User: What chemical problem does this site on rice autophagy-related protein 8D pose for an 87-residue minibinder?

Target: MKPRPFKEEFTLEERAKESAAMIASYPDRIPVIVEKFSRSNLPEMEKRKYLVPCNMPVGQFIFILRSRLHLSPGTALFVFVNNTLPQTAQLMGSVYESYKDEGDGFLYLCYSSEKTFG

Starting binder: ESYLEQVRRELAILLDFLASEVELGEDEEDLRDAPELLAALMEELERIGAARGVGAAEARRVILEVLRETRPEIERLFAAIRRRRRQ

Folding the sequences together gives this model.
Amino acid sequence: MKPRPFKEEFTLEERAKESAAMIASYPDRIPVIVEKFSRSNLPEMEKRKYLVPCNMPVGQFIFILRSRLHLSPGTALFVFVNNTLPQTAQLMGSVYESYKDEGDGFLYLCYSSEKTFG
Amino acid sequence: ESYLEQVRRELAILLDFLASEVELGEDEEDLRDAPELLAALMEELERIGAARGVGAAEARRVILEVLRETRPEIERLFAAIRRRRRQ
């Protein structure tokens, strides 16, 4: 059974209220939703909502995701924002400002086993 | 940035992330892997040291030094995790 996308499970009002509350309480963190690309064979993540330090490099966040998915060293993991692969040296705060959803205030990341993009 | 500075920074950021999960988390199960995440970061930092040309013994010495410096913060974090699990 597949989980519903976060945007389908919660209304815009609910999502916006939650992200605003997270930011108000923790202004040096960013609210992030991580979801699996539907056609990928990777495991489903139990946890999809994260409060991430602004100064965390993308590469370190990907490292955490790999660990929680229990991926073997040879298993490919690609993390996309807006169909783009962010550079691992970018800070998550910078990615948030560039790609956050202007309507609900969350940053949406998608993970996949494939680097397929056109 | 020196290898020592990198180890300090990456450990501090991981601890900030885990602290955020304590604050946000409604589910103690998500926090059970905190020791495993810490151990995995230490292993990754050894690999980073090798890639930077730091000898294995020196990398381990640096990592242990930073862990010793950071022990009070790590202990406070794990105590907070245990309190959430009981609450």
């Amino acid at each position: 059974m597949k989980p519903r996308p976060f945007k389908e499970e919660f209304t815009l009002e609910e999502r916006a209220k939650e992200s605003a509350a997270m930011i108000a309480s923790y202004p040096d963190r960013i609210p992030v939703i991580v979801e699996k690309f539907s056609r990928s064979n990777l495991p489903e993540m139990e946890k999809r909502k994260y409060l991430v330090p602004c100064n965390m490099p993308v590469g370190q966040f990907i490292f955490i995701l790999r660990s929680r998915l229990h991926l073997s060293p040879g298993t490919a993991l690609f993390v996309f924002v807006n169909n783009t692969l962010p550079q691992t040296a970018q800070l998550m705060g910078s990615v948030y400002e560039s790609y956050k959803d202007e309507g609900d205030g969350f940053l949406y990341l998608c993970y996949s086993s494939e680097k397929t993009f056109g | 940035e020196s290898y020592l500075e990198q180890v300090r920074r990456e450990l501090a950021i991981l601890l900030d992330f885990l602290a955020s999960e304590v604050e946000l988390g409604e589910d103690e199960e998500d926090l059970r892997d905190a020791p495993e995440l810490l151990a995995a970061l230490m292993e990754e930092l050894e690999r980073i040291g090798a890639a930077r040309g730091v000898g294995a013994a020196e990398a381990r010495r640096v990592i242990l030094e930073v862990l010793r410096e950071t022990r009070p913060e790590i202990e406070r974090l794990f105590a907070a995790i245990r309190r959430r699990r009981r609450q």

Expert: The site mixes hydrophobic side chains with charged and polar groups, so a binder must cover greasy surface while satisfying its polar neighbors. Every structure and binding verdict here is computed, not measured. Substitutions are always in the binder, and each mutant is compared with the parent, the best design so far.

User: Does E to Y at position 10, with L to Q at position 41, improve binding?

Expert: Yes, predicted binding improves, and this becomes the parent. Y10 keeps the backbone hydrogen bond to target Q60 and adds packing against target P57 and Q60. Position 41 trades contact with target F63 for a hydrogen bond to Q60. Either substitution could be responsible.

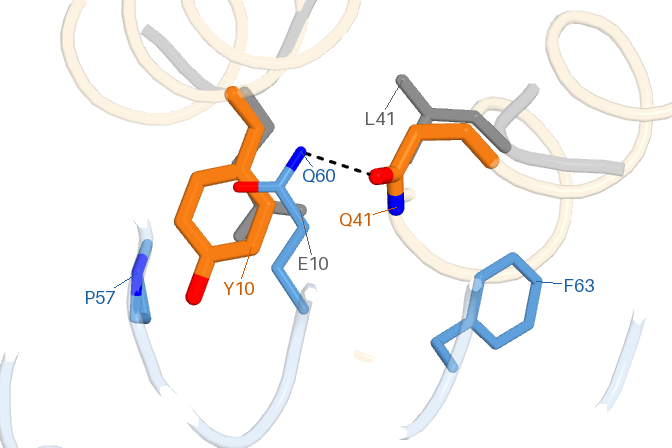
E to Y at position 10 and L to Q at position 41, old side chains gray and new orange, with target P57, Q60 and F63 blue. These views use one predicted model apiece and draw its polar contacts as dashes; the text goes by what most predictions agree on, which may be fewer bonds.

User: With D to E at position 30 and L to H at position 37, is binding tightened or loosened?

Expert: Slightly loosened, by the predictions, so the parent stays. E30 escapes the like charge of target E46 and pairs with target R68, while H37 exchanges packing against target I64 for a hydrogen bond to S67. Lost hydrophobic contact may outweigh the polar gains.

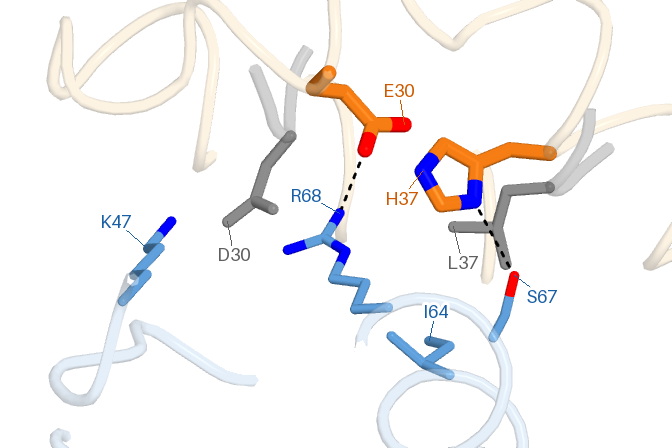
D to E at position 30 and L to H at position 37, with target K47, I64, S67 and R68.

User: True or false: S to T at position 20, with L to Q at position 24, would impair recognition?

Expert: False; predicted recognition improves slightly, and both carry forward. T20 retains serine's contacts with target R29 and L51, and also reaches target Y26. Where L24 only grazed L51, Q24 rests against L51 and Y26 and hydrogen-bonds to the latter. Tyrosine's ring and hydroxyl plausibly suit such partly polar partners.

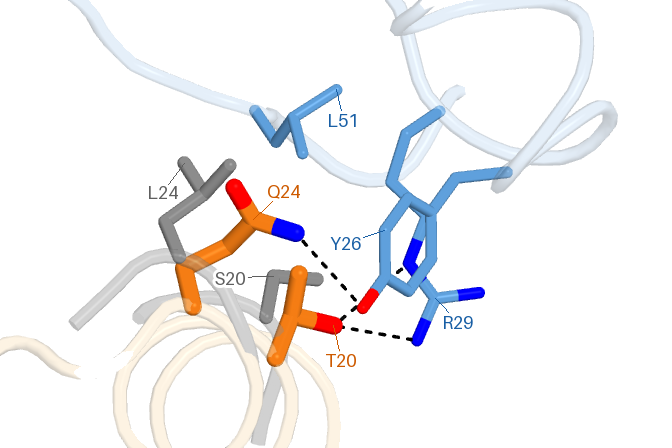
S to T at position 20 and L to Q at position 24, with target Y26, R29 and L51.

User: Were the binder to carry I to Q at position 13 and E to V at position 23, how would it fare?

Expert: Likely worse than the parent, which stays. Q13 keeps isoleucine's contacts with target N55 and M56 but loses P53. Valine's side chain cannot replace the hydrogen bond from E23 to target Y26. Either loss could matter.

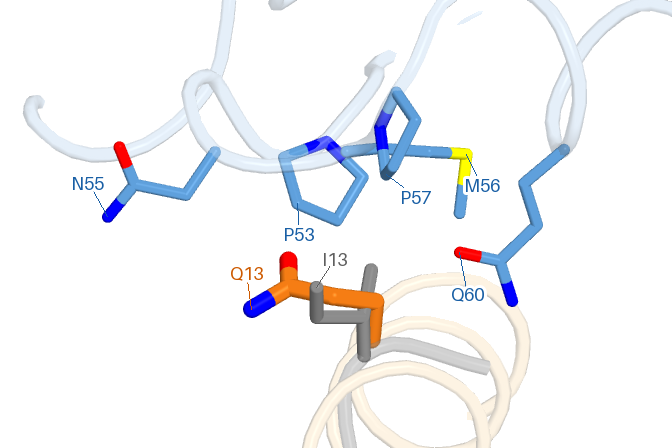
I to Q at position 13, with target P53, N55 and M56.

User: In which direction do E to D at position 29 and D to A at position 30 push binding?

Expert: Nowhere; predicted binding stays about level, and neither is kept. Position 29 remains an acid near target E46. A30 gives up the salt bridge that D30 makes with target R68 in this parent, suggesting that pairing is dispensable.

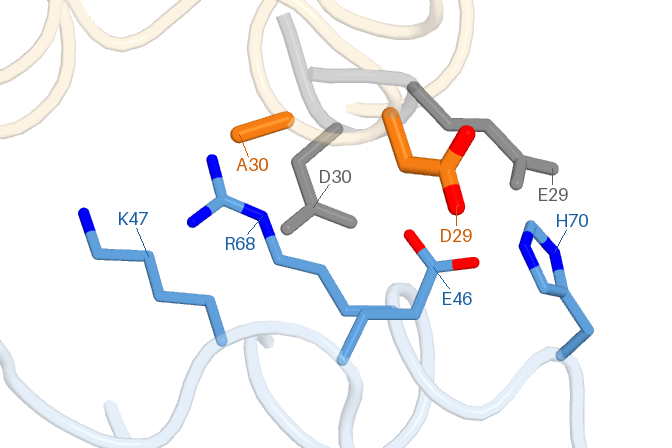
E to D at position 29 and D to A at position 30, with target E46 and R68.

User: How would you classify I to H at position 13, L to Q at position 14 and E to Q at position 29 together?

Expert: Affinity-reducing in the predictions, so the parent stands. H13 gains a hydrogen bond to the target's N55 backbone but leaves P53, and Q14 largely loses leucine's packing against target I64. Q29 removes a like-charge pairing and bonds to the target's R68 backbone, perhaps too little to repay the lost packing.

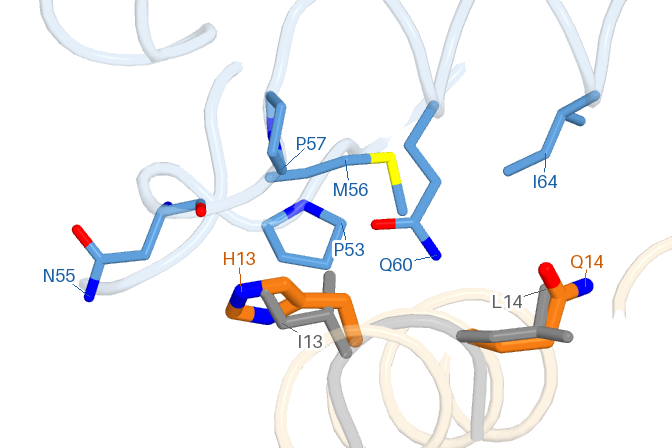
I to H at position 13 and L to Q at position 14, with target P53, N55 and I64.

User: Does E to D at position 29, with D to Y at position 30, improve binding?

Expert: No, it is predicted to be roughly neutral, and the parent stays. D29 hardly reaches target E46. Y30 replaces the salt bridge to target R68 with a hydrogen bond and spreads across target E46 and K47, with no evident net benefit.

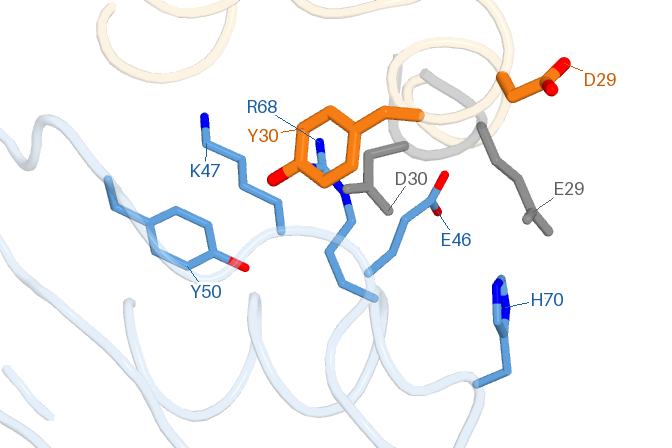
E to D at position 29 and D to Y at position 30, with target E46, K47 and R68.

User: With Y to Q at position 10 and D to A at position 30, is binding tightened or loosened?

Expert: Seemingly neither, as modelled, so the parent is unchanged. Q10 loses target P57 but keeps both packing and the backbone hydrogen bond with Q60, so the ring appears optional. A30 swaps the salt bridge to target R68 for a backbone hydrogen bond and touches target K47.

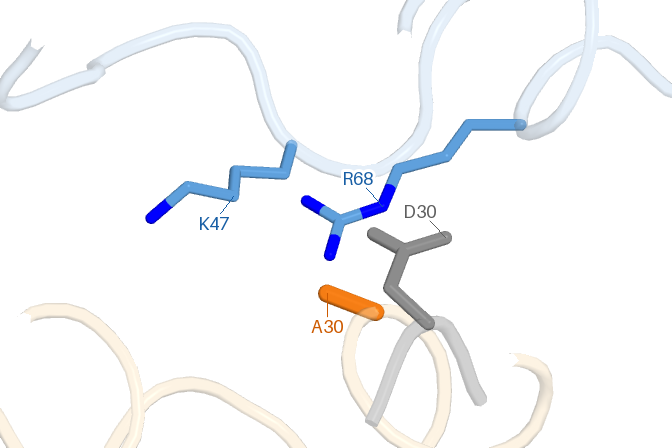
D to A at position 30, with target K47 and R68.

User: Take I to N at position 13, D to S at position 27 and D to N at position 33. Would recognition be impaired or not?

Expert: It is expected to improve, and this becomes the parent. N13 gives up some of isoleucine's packing but stays against target M56, hydrogen-bonding to the target's N55 backbone and Q60. The short amide may fit these partners better than glutamine or histidine, neither of which makes both bonds. S27, previously out of contact, skims target E46, and position 33 still only brushes target H70, though removing two acids could also contribute.

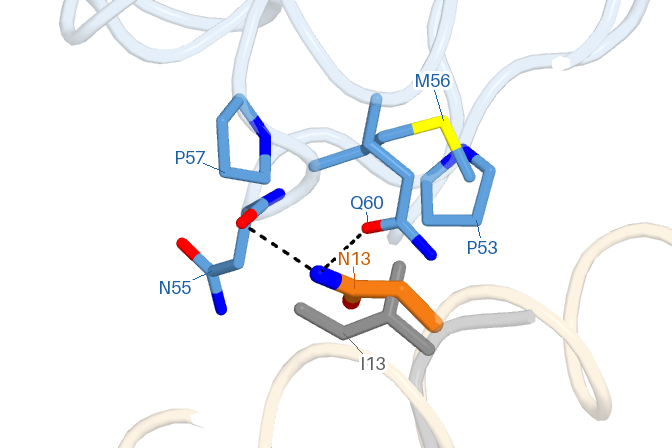
I to N at position 13, with target N55, M56 and Q60.

User: How would a mutant carrying L to I at position 14 and F to V at position 17 fare?

Expert: Far worse than the parent in the predictions, so neither is kept. F17 spans target Y50, P53, M56 and I64, whereas valine no longer reaches Y50. Position 14 shifts from target I64 to Q60. An underfilled hydrophobic patch is the likely cause, although the substitutions are not tested separately.

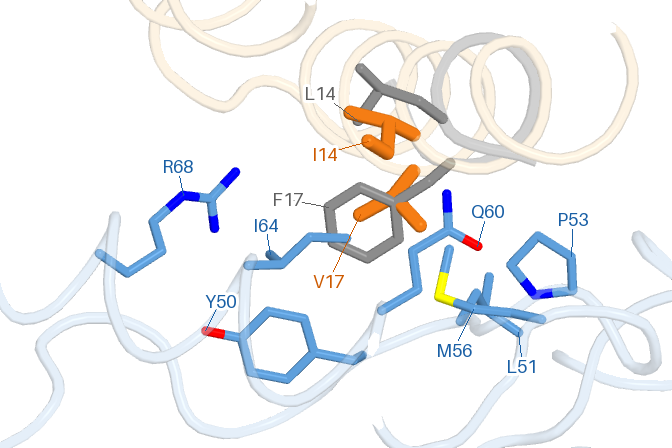
L to I at position 14 and F to V at position 17, with target Y50, P53, M56 and I64.

User: Which way do Y to E at position 10, S to D at position 27 and D to A at position 30 push binding?

Expert: Downward, as computed, and the parent holds. E10 loses target P57, D27 puts negative charge beside target E46, and A30 drops the salt bridge to target R68. Since Q10 with A30 is tolerated in an earlier parent, the restored acids are the likelier culprits.

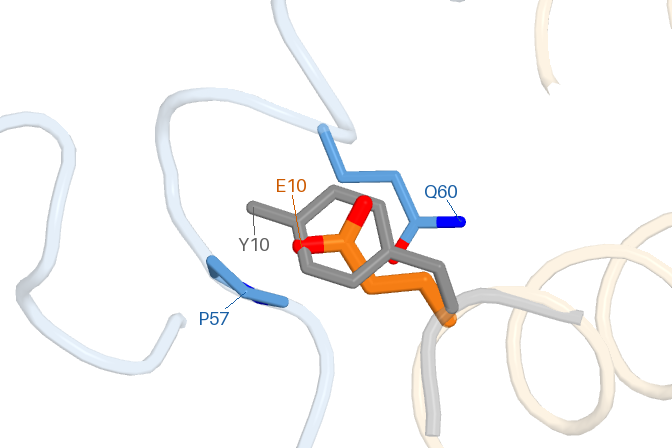
Y to E at position 10, with target P57 and Q60.

User: Classify E to Q at position 21, D to E at position 30 and L to Y at position 37: enhancing, reducing or neutral?

Expert: Predicted to reduce affinity, so none is kept. Q21 replaces salt bridges to target K47 and R68 with hydrogen bonds to K47 and the target's L51 backbone. E30 keeps the R68 pairing but approaches target E46, and Y37 turns marginal contacts into packing against target I64 and S67. Neutralizing an acid between two basic residues may be the main cost.

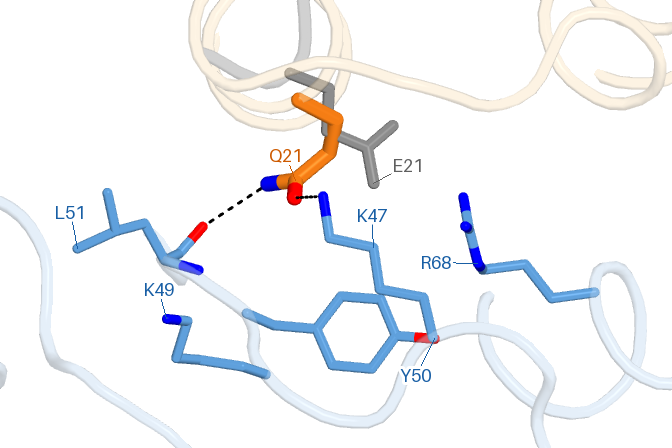
E to Q at position 21, with target K47, L51 and R68.

User: Does binding improve with D to W at position 16, D to W at position 30 and A to L at position 40?

Expert: No, predicted binding worsens, and the parent remains. W16 trades a backbone hydrogen bond to target R29 for packing against target D28, R29 and P53. W30 loses its salt bridge and lies across target E46, K47 and R68, while L40 touches target F63 as alanine did. Large rings may be poor covers for so many charged groups.

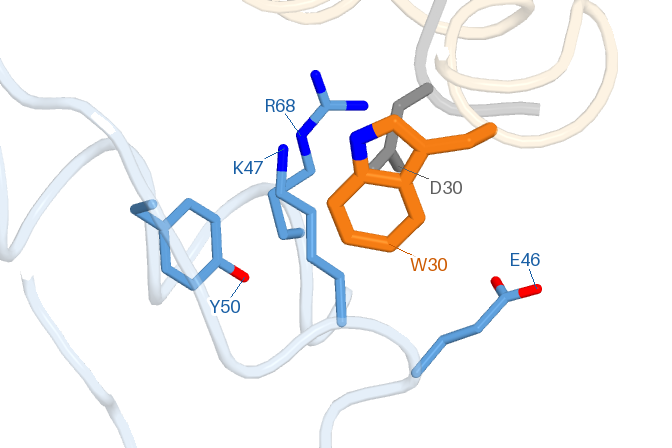
D to W at position 30, with target E46, K47 and R68.

User: With N to G at position 33 and E to R at position 43, is binding tightened or loosened?

Expert: Seemingly neither in the predictions, so the parent stays. G33 loses only a glancing contact with target H70, and position 43 has no stable target partner before or after, which may explain the indifference.

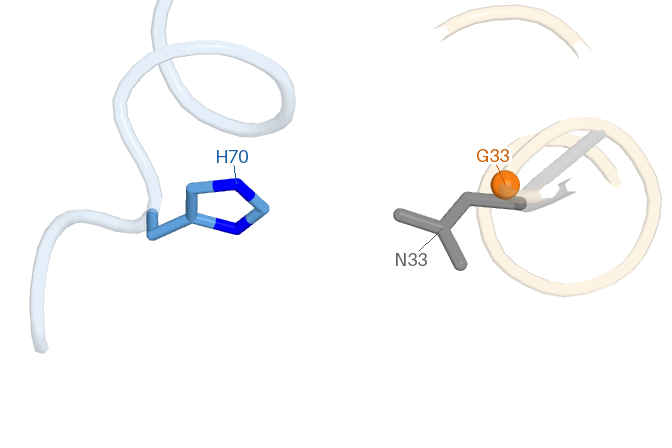
N to G at position 33, with target H70.

User: Which design ranks highest, and what does this target want?

Expert: The current parent, carrying Y10, N13, T20, Q24, S27, N33 and Q41. It is predicted to bind far better than the start, with a confidently modelled interface.

Its sequence: ESYLEQVRRYLANLLDFLATEVEQGESEEDLRNAPELLAAQMEELERIGAARGVGAAEARRVILEVLRETRPEIERLFAAIRRRRRQ

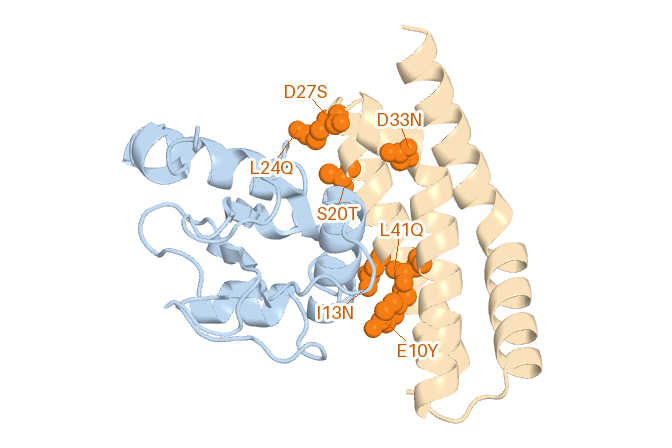
The final complex, target pale blue and binder pale orange, with side chains that differ from the start as orange spheres.

The predictions favor an interface carried mainly by the binder's first helix, though grouped substitutions make each position's role an inference. At its center they favor a large hydrophobe, F17, against target Y50, P53, M56 and I64, with L14 alongside. Around it they favor matched polar groups: N13 for target N55 and Q60, T20 for target R29, E23 and Q24 for target Y26, and acidic E21 between target K47 and R68. Position 10 does well with uncharged tyrosine or glutamine.

On the second helix, A40, Q41 and E44 cover target F63, with Q41 also bonding to target Q60, while positions 29, 30, 33 and 43 tolerate some change. The predictions disfavor mutants that shrink F17, replace L14 or L37, neutralize E21, put acids at positions 10 and 27, or lay tryptophans over the target's charged rim.